Variants of a minibinder against a thiamine-binding protein domain-containing protein

The target is a thiamine-binding protein domain-containing protein from the TACK group.

Target sequence: MAKMVVSLSVTPLGTGSTSLSKHVKKVTDIIRESGLRYRTGAGFTDIELDSYRQLADLLDKIEKTLVDMGVQRISYVVKIDRRIDKELFIEEKIARAEGI

Starting binder sequence: SYGHVLKGLSEDDRKGLVEILMFFLRNAAKSPEPQKVEVNAPYAVIIVKREGDKLKIYLIQKKKGDELELVKEVPASDFEAKAEEVKAVLEDIV

A model of the two together, with the target as the first chain:
Amino acid sequence: MAKMVVSLSVTPLGTGSTSLSKHVKKVTDIIRESGLRYRTGAGFTDIELDSYRQLADLLDKIEKTLVDMGVQRISYVVKIDRRIDKELFIEEKIARAEGI
Amino acid sequence: SYGHVLKGLSEDDRKGLVEILMFFLRNAAKSPEPQKVEVNAPYAVIIVKREGDKLKIYLIQKKKGDELELVKEVPASDFEAKAEEVKAVLEDIV
Repeated sequence: MAKMVVSLSVTPLGTGSTSLSKHVKKVTDIIRESGLRYRTGAGFTDIELDSYRQLADLLDKIEKTLVDMGVQRISYVVKIDRRIDKELFIEEKIARAEGI
Repeated sequence: SYGHVLKGLSEDDRKGLVEILMFFLRNAAKSPEPQKVEVNAPYAVIIVKREGDKLKIYLIQKKKGDELELVKEVPASDFEAKAEEVKAVLEDIV
């Protein structure tokens, strides 16, 4: 069971293009291929993780891939919800935050 | 000195979190866009963010009033020169 839920927003910058769809798709592919449970929303992807080490490795792969695609700068917004004594699931967080 | 406000972490997990926060700050130093990492844990919230040309570390300790404390601030342009100083602050907090 996951020990944290991470909400991740990654915005590539300085590509010289107004279209970022291929970069966003590649980031999503990296997350999917990691085998982690995730849910992609309008502005954030929620990812279930077991450790900060695992998160660090995921971020390193994302950054390396985007840089290799010609990205000049990357803006990250990250929320880490870590529970020491309880397990968290993406669905449980959403239900608690909203009534829909 | 804060004395590790995140309780119950293994040494490897502490190091991993410091690496994440330093990774974020290094990237935030290179980009003028607003950027933020928020670590919400049982006894504390650690917020690391870029506000304008400054990189800032905030702490909320959940024991009294949830007051936001500015723990460290460095100019984004100075990050590389002050990286060890910033890392030491994070190691004290985490």

All structures and outcomes below are computed predictions, and none has been tested experimentally.

1. The binder mutation p.Val37Tyr is predicted to weaken binding greatly relative to the starting design, which remains the reference. Val37, on the binder's first strand, rests against Val78 on a target strand. With tyrosine, the binder cannot be placed reliably, possibly because the ring is too bulky for this site.

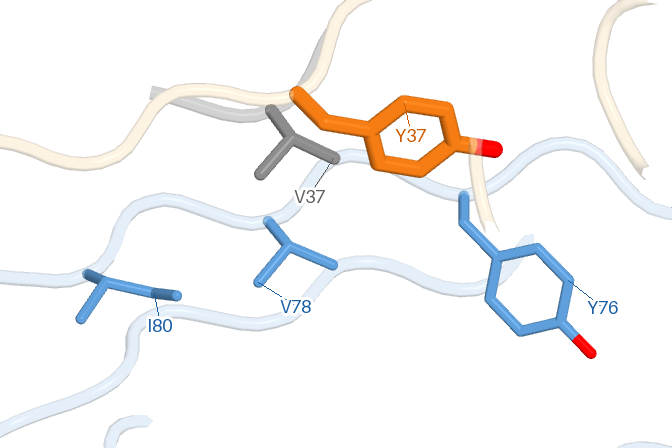
The p.Val37Tyr site, with the old side chain in gray, the new one in orange and target Tyr76, Val78 and Ile80 in blue. Dashes in these pictures mark polar contacts in a single prediction; the discussion ignores those that don't recur across predictions.

2. At the same position, p.Val37Phe is strongly disfavored by the calculation. The contact with target Val78 again gives way to an uncertain binding mode. Since phenylalanine lacks tyrosine's hydroxyl, the shared aromatic ring is the likely obstacle.

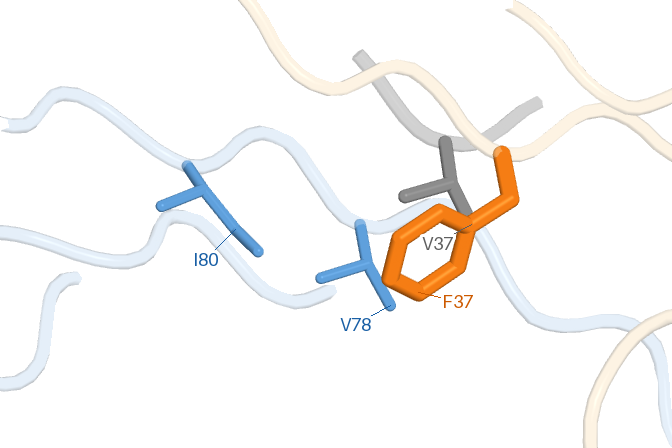
Mutation p.Val37Phe beside target Val78 and Ile80.

3. The p.Glu19Gln design comes out level with the reference and is not retained. In the binder's first helix, Glu19 forms a salt bridge with target Arg53. Neutral glutamine hydrogen-bonds to that arginine and also contacts target Ala56, which may offset the lost charge pairing.

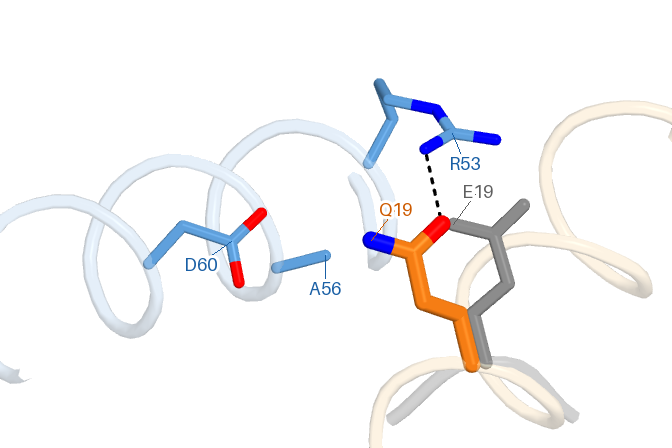
Mutation p.Glu19Gln with target Arg53, Ala56 and Asp60.

4. Predicted binding is essentially unchanged by p.Val37Leu, so valine stays. Leucine keeps the contact with target Val78, suggesting room for a somewhat larger aliphatic side chain. Elsewhere, binder Asn27 gains a hydrogen bond to the backbone of target Ile74, while binder Lys36 loses its backbone pairing with target Tyr76.

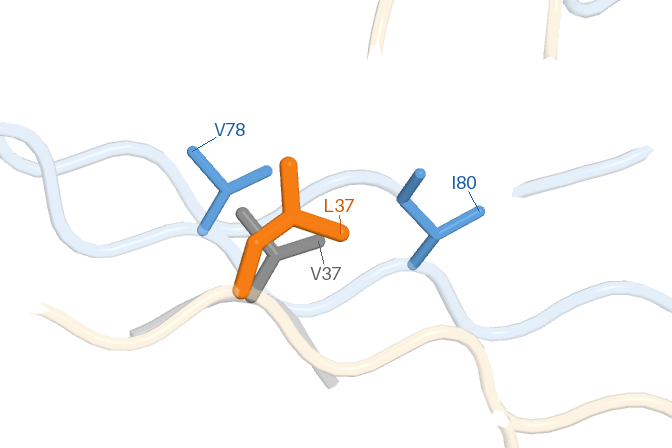
Mutation p.Val37Leu near target Val78 and Ile80.

5. With p.Ile20Trp, the design falls far behind in the prediction. Binder Ile20 sits against Tyr52, Leu55 and Ala56, a largely hydrophobic patch on a target helix. Tryptophan yields no dependable model of the complex, perhaps because its indole cannot fit between the helices.

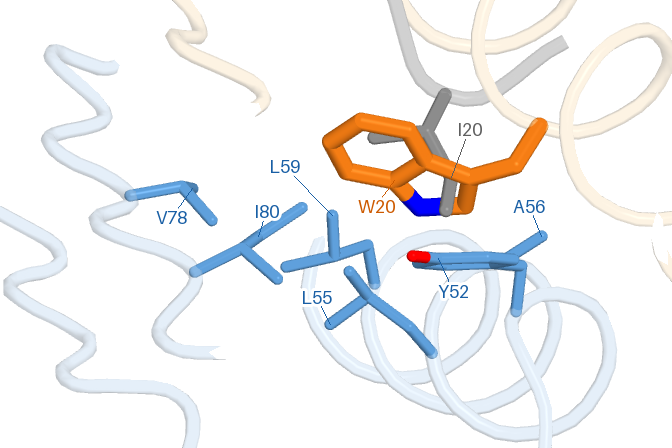
Mutation p.Ile20Trp among target Tyr52, Leu55, Ala56, Leu59, Val78 and Ile80.

6. Mutation p.Val39Arg is predicted to impair binding. Val39, on the binder strand, only grazes target Tyr52 and Ile80, yet arginine leaves the binder's placement uncertain. A long, charged side chain may be poorly accommodated beside these mostly nonpolar residues.

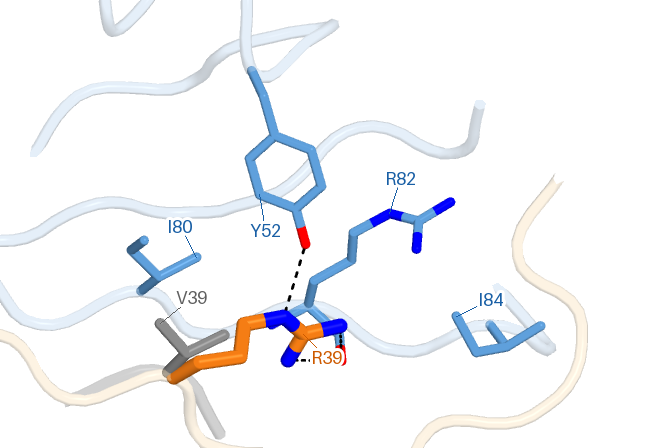
Mutation p.Val39Arg with target Tyr52, Ile80, Arg82 and Ile84.

7. Mutation p.Ala41Asp is predicted to strengthen binding greatly, and this design becomes the reference. At the end of the binder strand, Ala41 makes only marginal contact with target Arg82. Aspartate forms a salt bridge with that arginine and a hydrogen bond with target Tyr52, so a single carboxylate engages both a strand and a helix of the target, a plausible source of the gain. Other contacts shift too: binder Asp13 gives up its own salt bridge with target Arg82, binder Arg26 gains one with target Glu63, and binder Glu19 approaches the like-charged target Asp60.

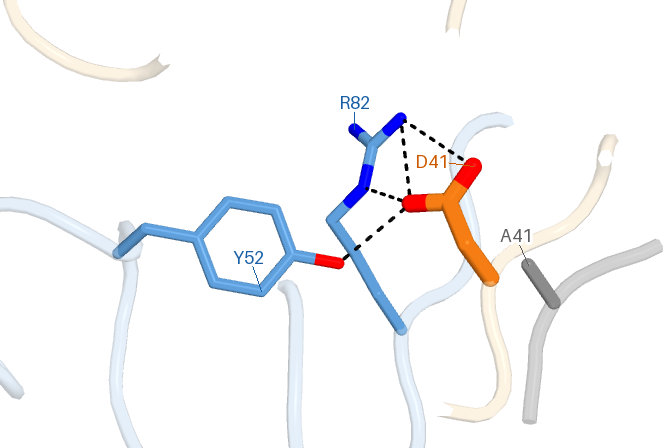
Mutation p.Ala41Asp beside target Tyr52 and Arg82.

8. Added to the new reference, p.Gln35Arg is heavily disfavored by the calculation. Gln35, early in the binder strand, lies against target Ser75, whereas the arginine variant has no well-defined binding mode. The extra length or positive charge may disturb the meeting of the two strands.

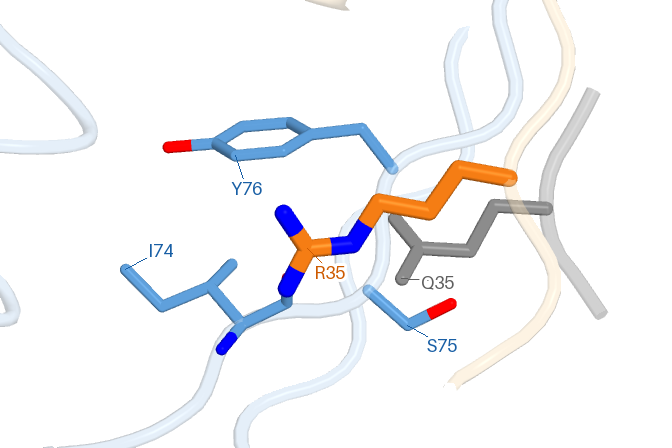
Mutation p.Gln35Arg alongside target Ile74, Ser75 and Tyr76.

9. The calculation rates p.Leu9Tyr about equal to the reference, which stands. Leu9, in a binder loop, touches target Tyr52. Tyrosine keeps that contact, adds a hydrogen bond to the same residue and reaches target Arg82. Changes elsewhere are mixed and include lost contacts from binder Asp12 and Asp13 to target Arg53, so gains and losses may cancel.

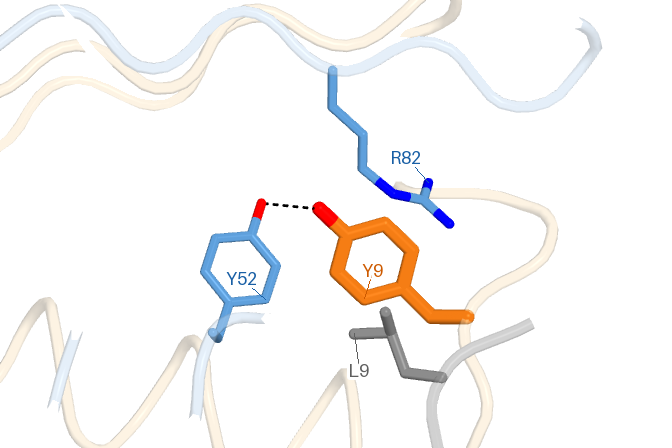
Mutation p.Leu9Tyr near target Tyr52 and Arg82.

10. The p.Phe23Leu design comes out ahead in the prediction and becomes the reference, keeping p.Ala41Asp. From the binder helix, leucine meets the same target residues as phenylalanine: Leu59, Glu63 and Tyr76. Binder Glu33 meanwhile loses its contact with target Leu13 and its salt bridge with target Arg73. The smaller side chain may fit more comfortably, but the contacts alone do not explain the gain.

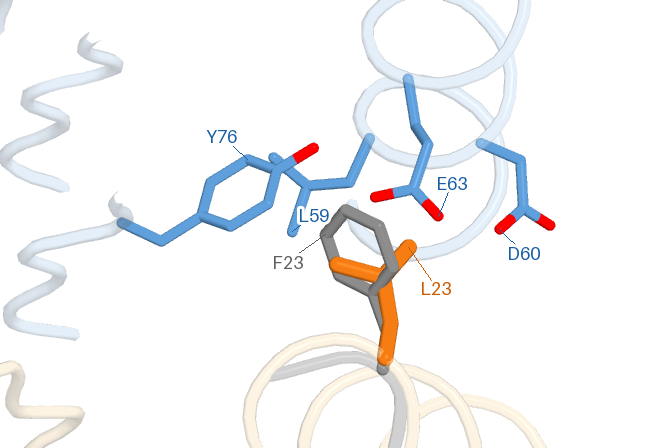
Mutation p.Phe23Leu with target Leu59, Asp60, Glu63 and Tyr76, the previous binder superimposed on the new pose.

11. Mutation p.Lys36Gly makes no appreciable difference to predicted binding and is not carried forward. Both residues pair with target Val78 through the backbone, which probably explains why the side chain is dispensable. Binder Asn40 loses its contacts with target Asp81 at no evident cost.

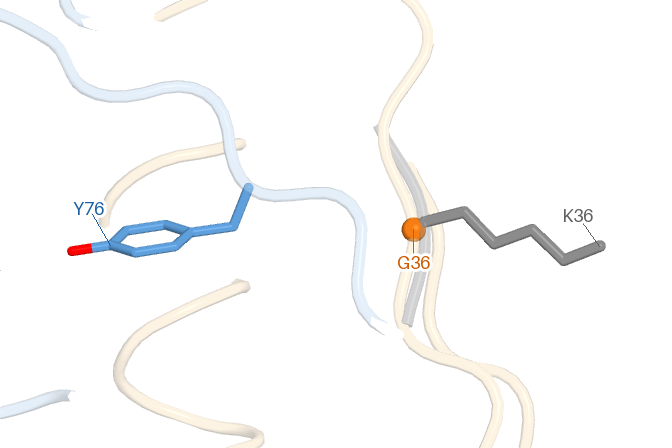
Mutation p.Lys36Gly beside target Tyr76.

12. Introducing p.Leu17Tyr is predicted to impair binding severely. Either residue contacts target Tyr52 from the binder helix. Binder Phe24 and Val39 gain hydrophobic contacts, while binder Glu38 and Asn40 no longer rest against target Lys79 and Asp81, respectively. The larger ring may shift the interface, though these changes do not clearly account for so large a penalty.

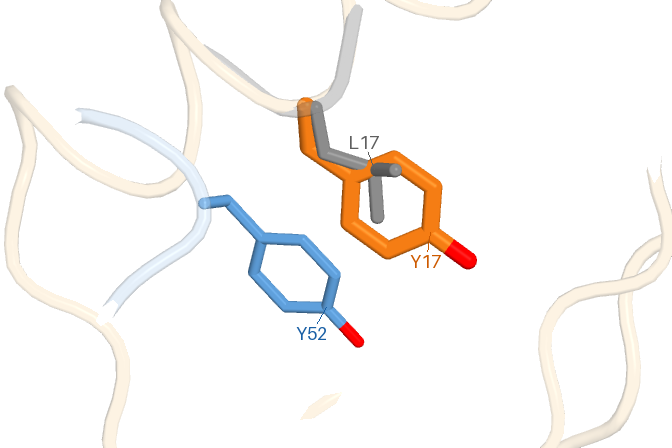
Mutation p.Leu17Tyr next to target Tyr52.

13. The p.Pro42Asp design comes out far behind the reference in the prediction. Pro42, in the loop after the binder strand, nestles against target Arg82, Arg83 and Ile84, whereas aspartate holds no consistent contact with the target. The loss of proline's nonpolar surface and backbone restraint probably outweighs new contacts elsewhere, such as a salt bridge from binder Asp12 to target Arg53.

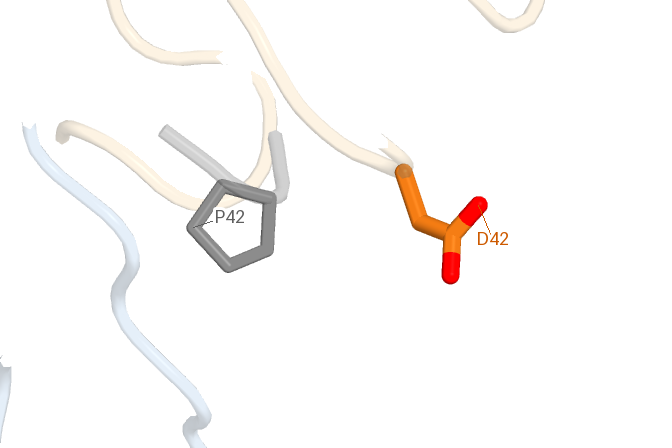
Mutation p.Pro42Asp, with the previous binder superimposed on the new pose and no target residue near enough to draw.

14. With p.Asn40His, predicted binding stays about the same, and asparagine is kept. Histidine preserves the backbone hydrogen bonds to target Ile80 and Arg82 but trades asparagine's interactions with target Asp81 for contact with target Lys79. Strand pairing appears to matter more here than the side chain's partner.

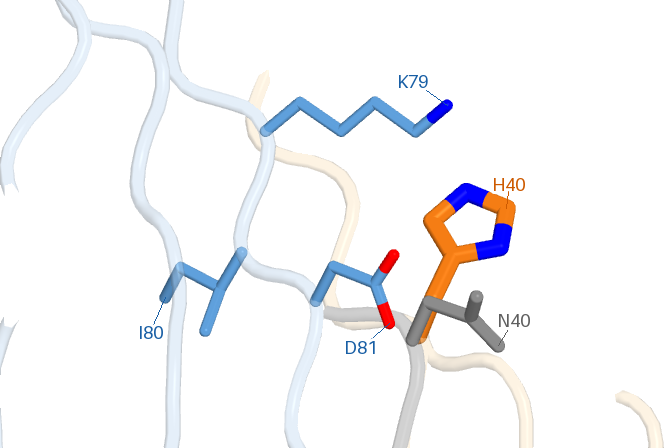
Mutation p.Asn40His alongside target Lys79, Ile80 and Asp81.

15. Mutation p.Lys36Ser is neither favored nor disfavored by the calculation, leaving the reference in place. Like glycine, serine maintains backbone hydrogen bonding with target Val78, again suggesting that lysine's length and charge contribute little.

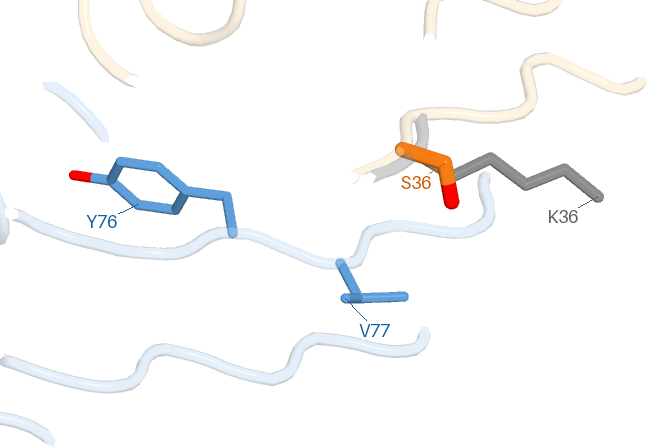
Mutation p.Lys36Ser near target Tyr76 and Val77.

16. The p.Asp12Glu design is on a par with the reference in the prediction and is not adopted. Both acidic residues lie against target Arg53 from the start of the binder helix, and the extra methylene brings no new contact.

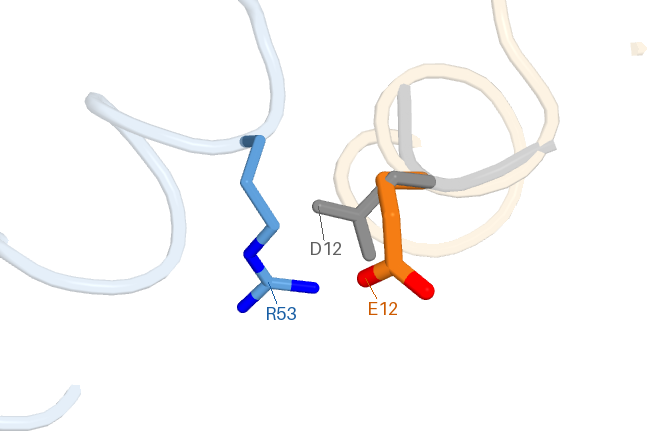
Mutation p.Asp12Glu beside target Arg53.

The best design overall is p.Phe23Leu + p.Ala41Asp. It is predicted to bind much more strongly than the starting design, and its interface is modelled with confidence.

Final binder sequence: SYGHVLKGLSEDDRKGLVEILMLFLRNAAKSPEPQKVEVNDPYAVIIVKREGDKLKIYLIQKKKGDELELVKEVPASDFEAKAEEVKAVLEDIV

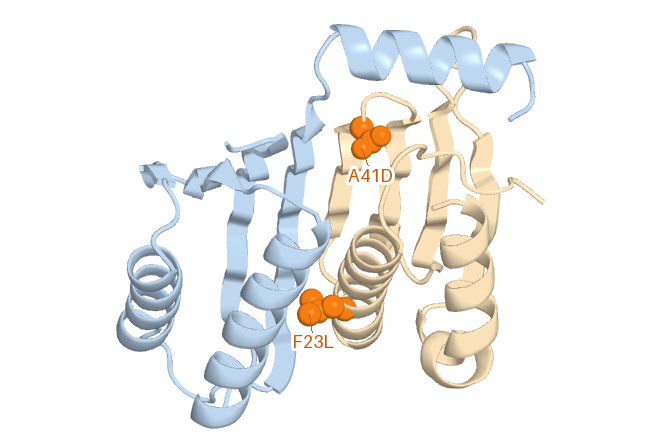
The whole final complex, with the target in pale blue, the binder in pale orange and the side chains changed by p.Phe23Leu + p.Ala41Asp as orange spheres.

Against this target, the predictions favor a hydrophobic helix face beside a paired strand. On the binder helix, Leu17, Ile20, Leu23 and Phe24 cover target Tyr52, Leu55, Ala56, Leu59 and Tyr76. Aliphatic side chains are preferred to the aromatics tried at positions 17, 20 and 23. The flanking positions are more tolerant, accepting leucine or tyrosine at 9, either acid at 12, and glutamate or glutamine at 19.

On the binder strand, positions 36, 38 and 40 pair through the backbone with target Val78, Ile80 and Arg82, and the substitutions tried at 36 and 40 are tolerated. The predictions favor valine or leucine at binder position 37, aspartate at 41 to engage target Tyr52 and Arg82, and proline at 42 against the end of the target strand. They disfavor aromatic rings at binder position 37, arginine at 35 or 39, and aspartate at 42.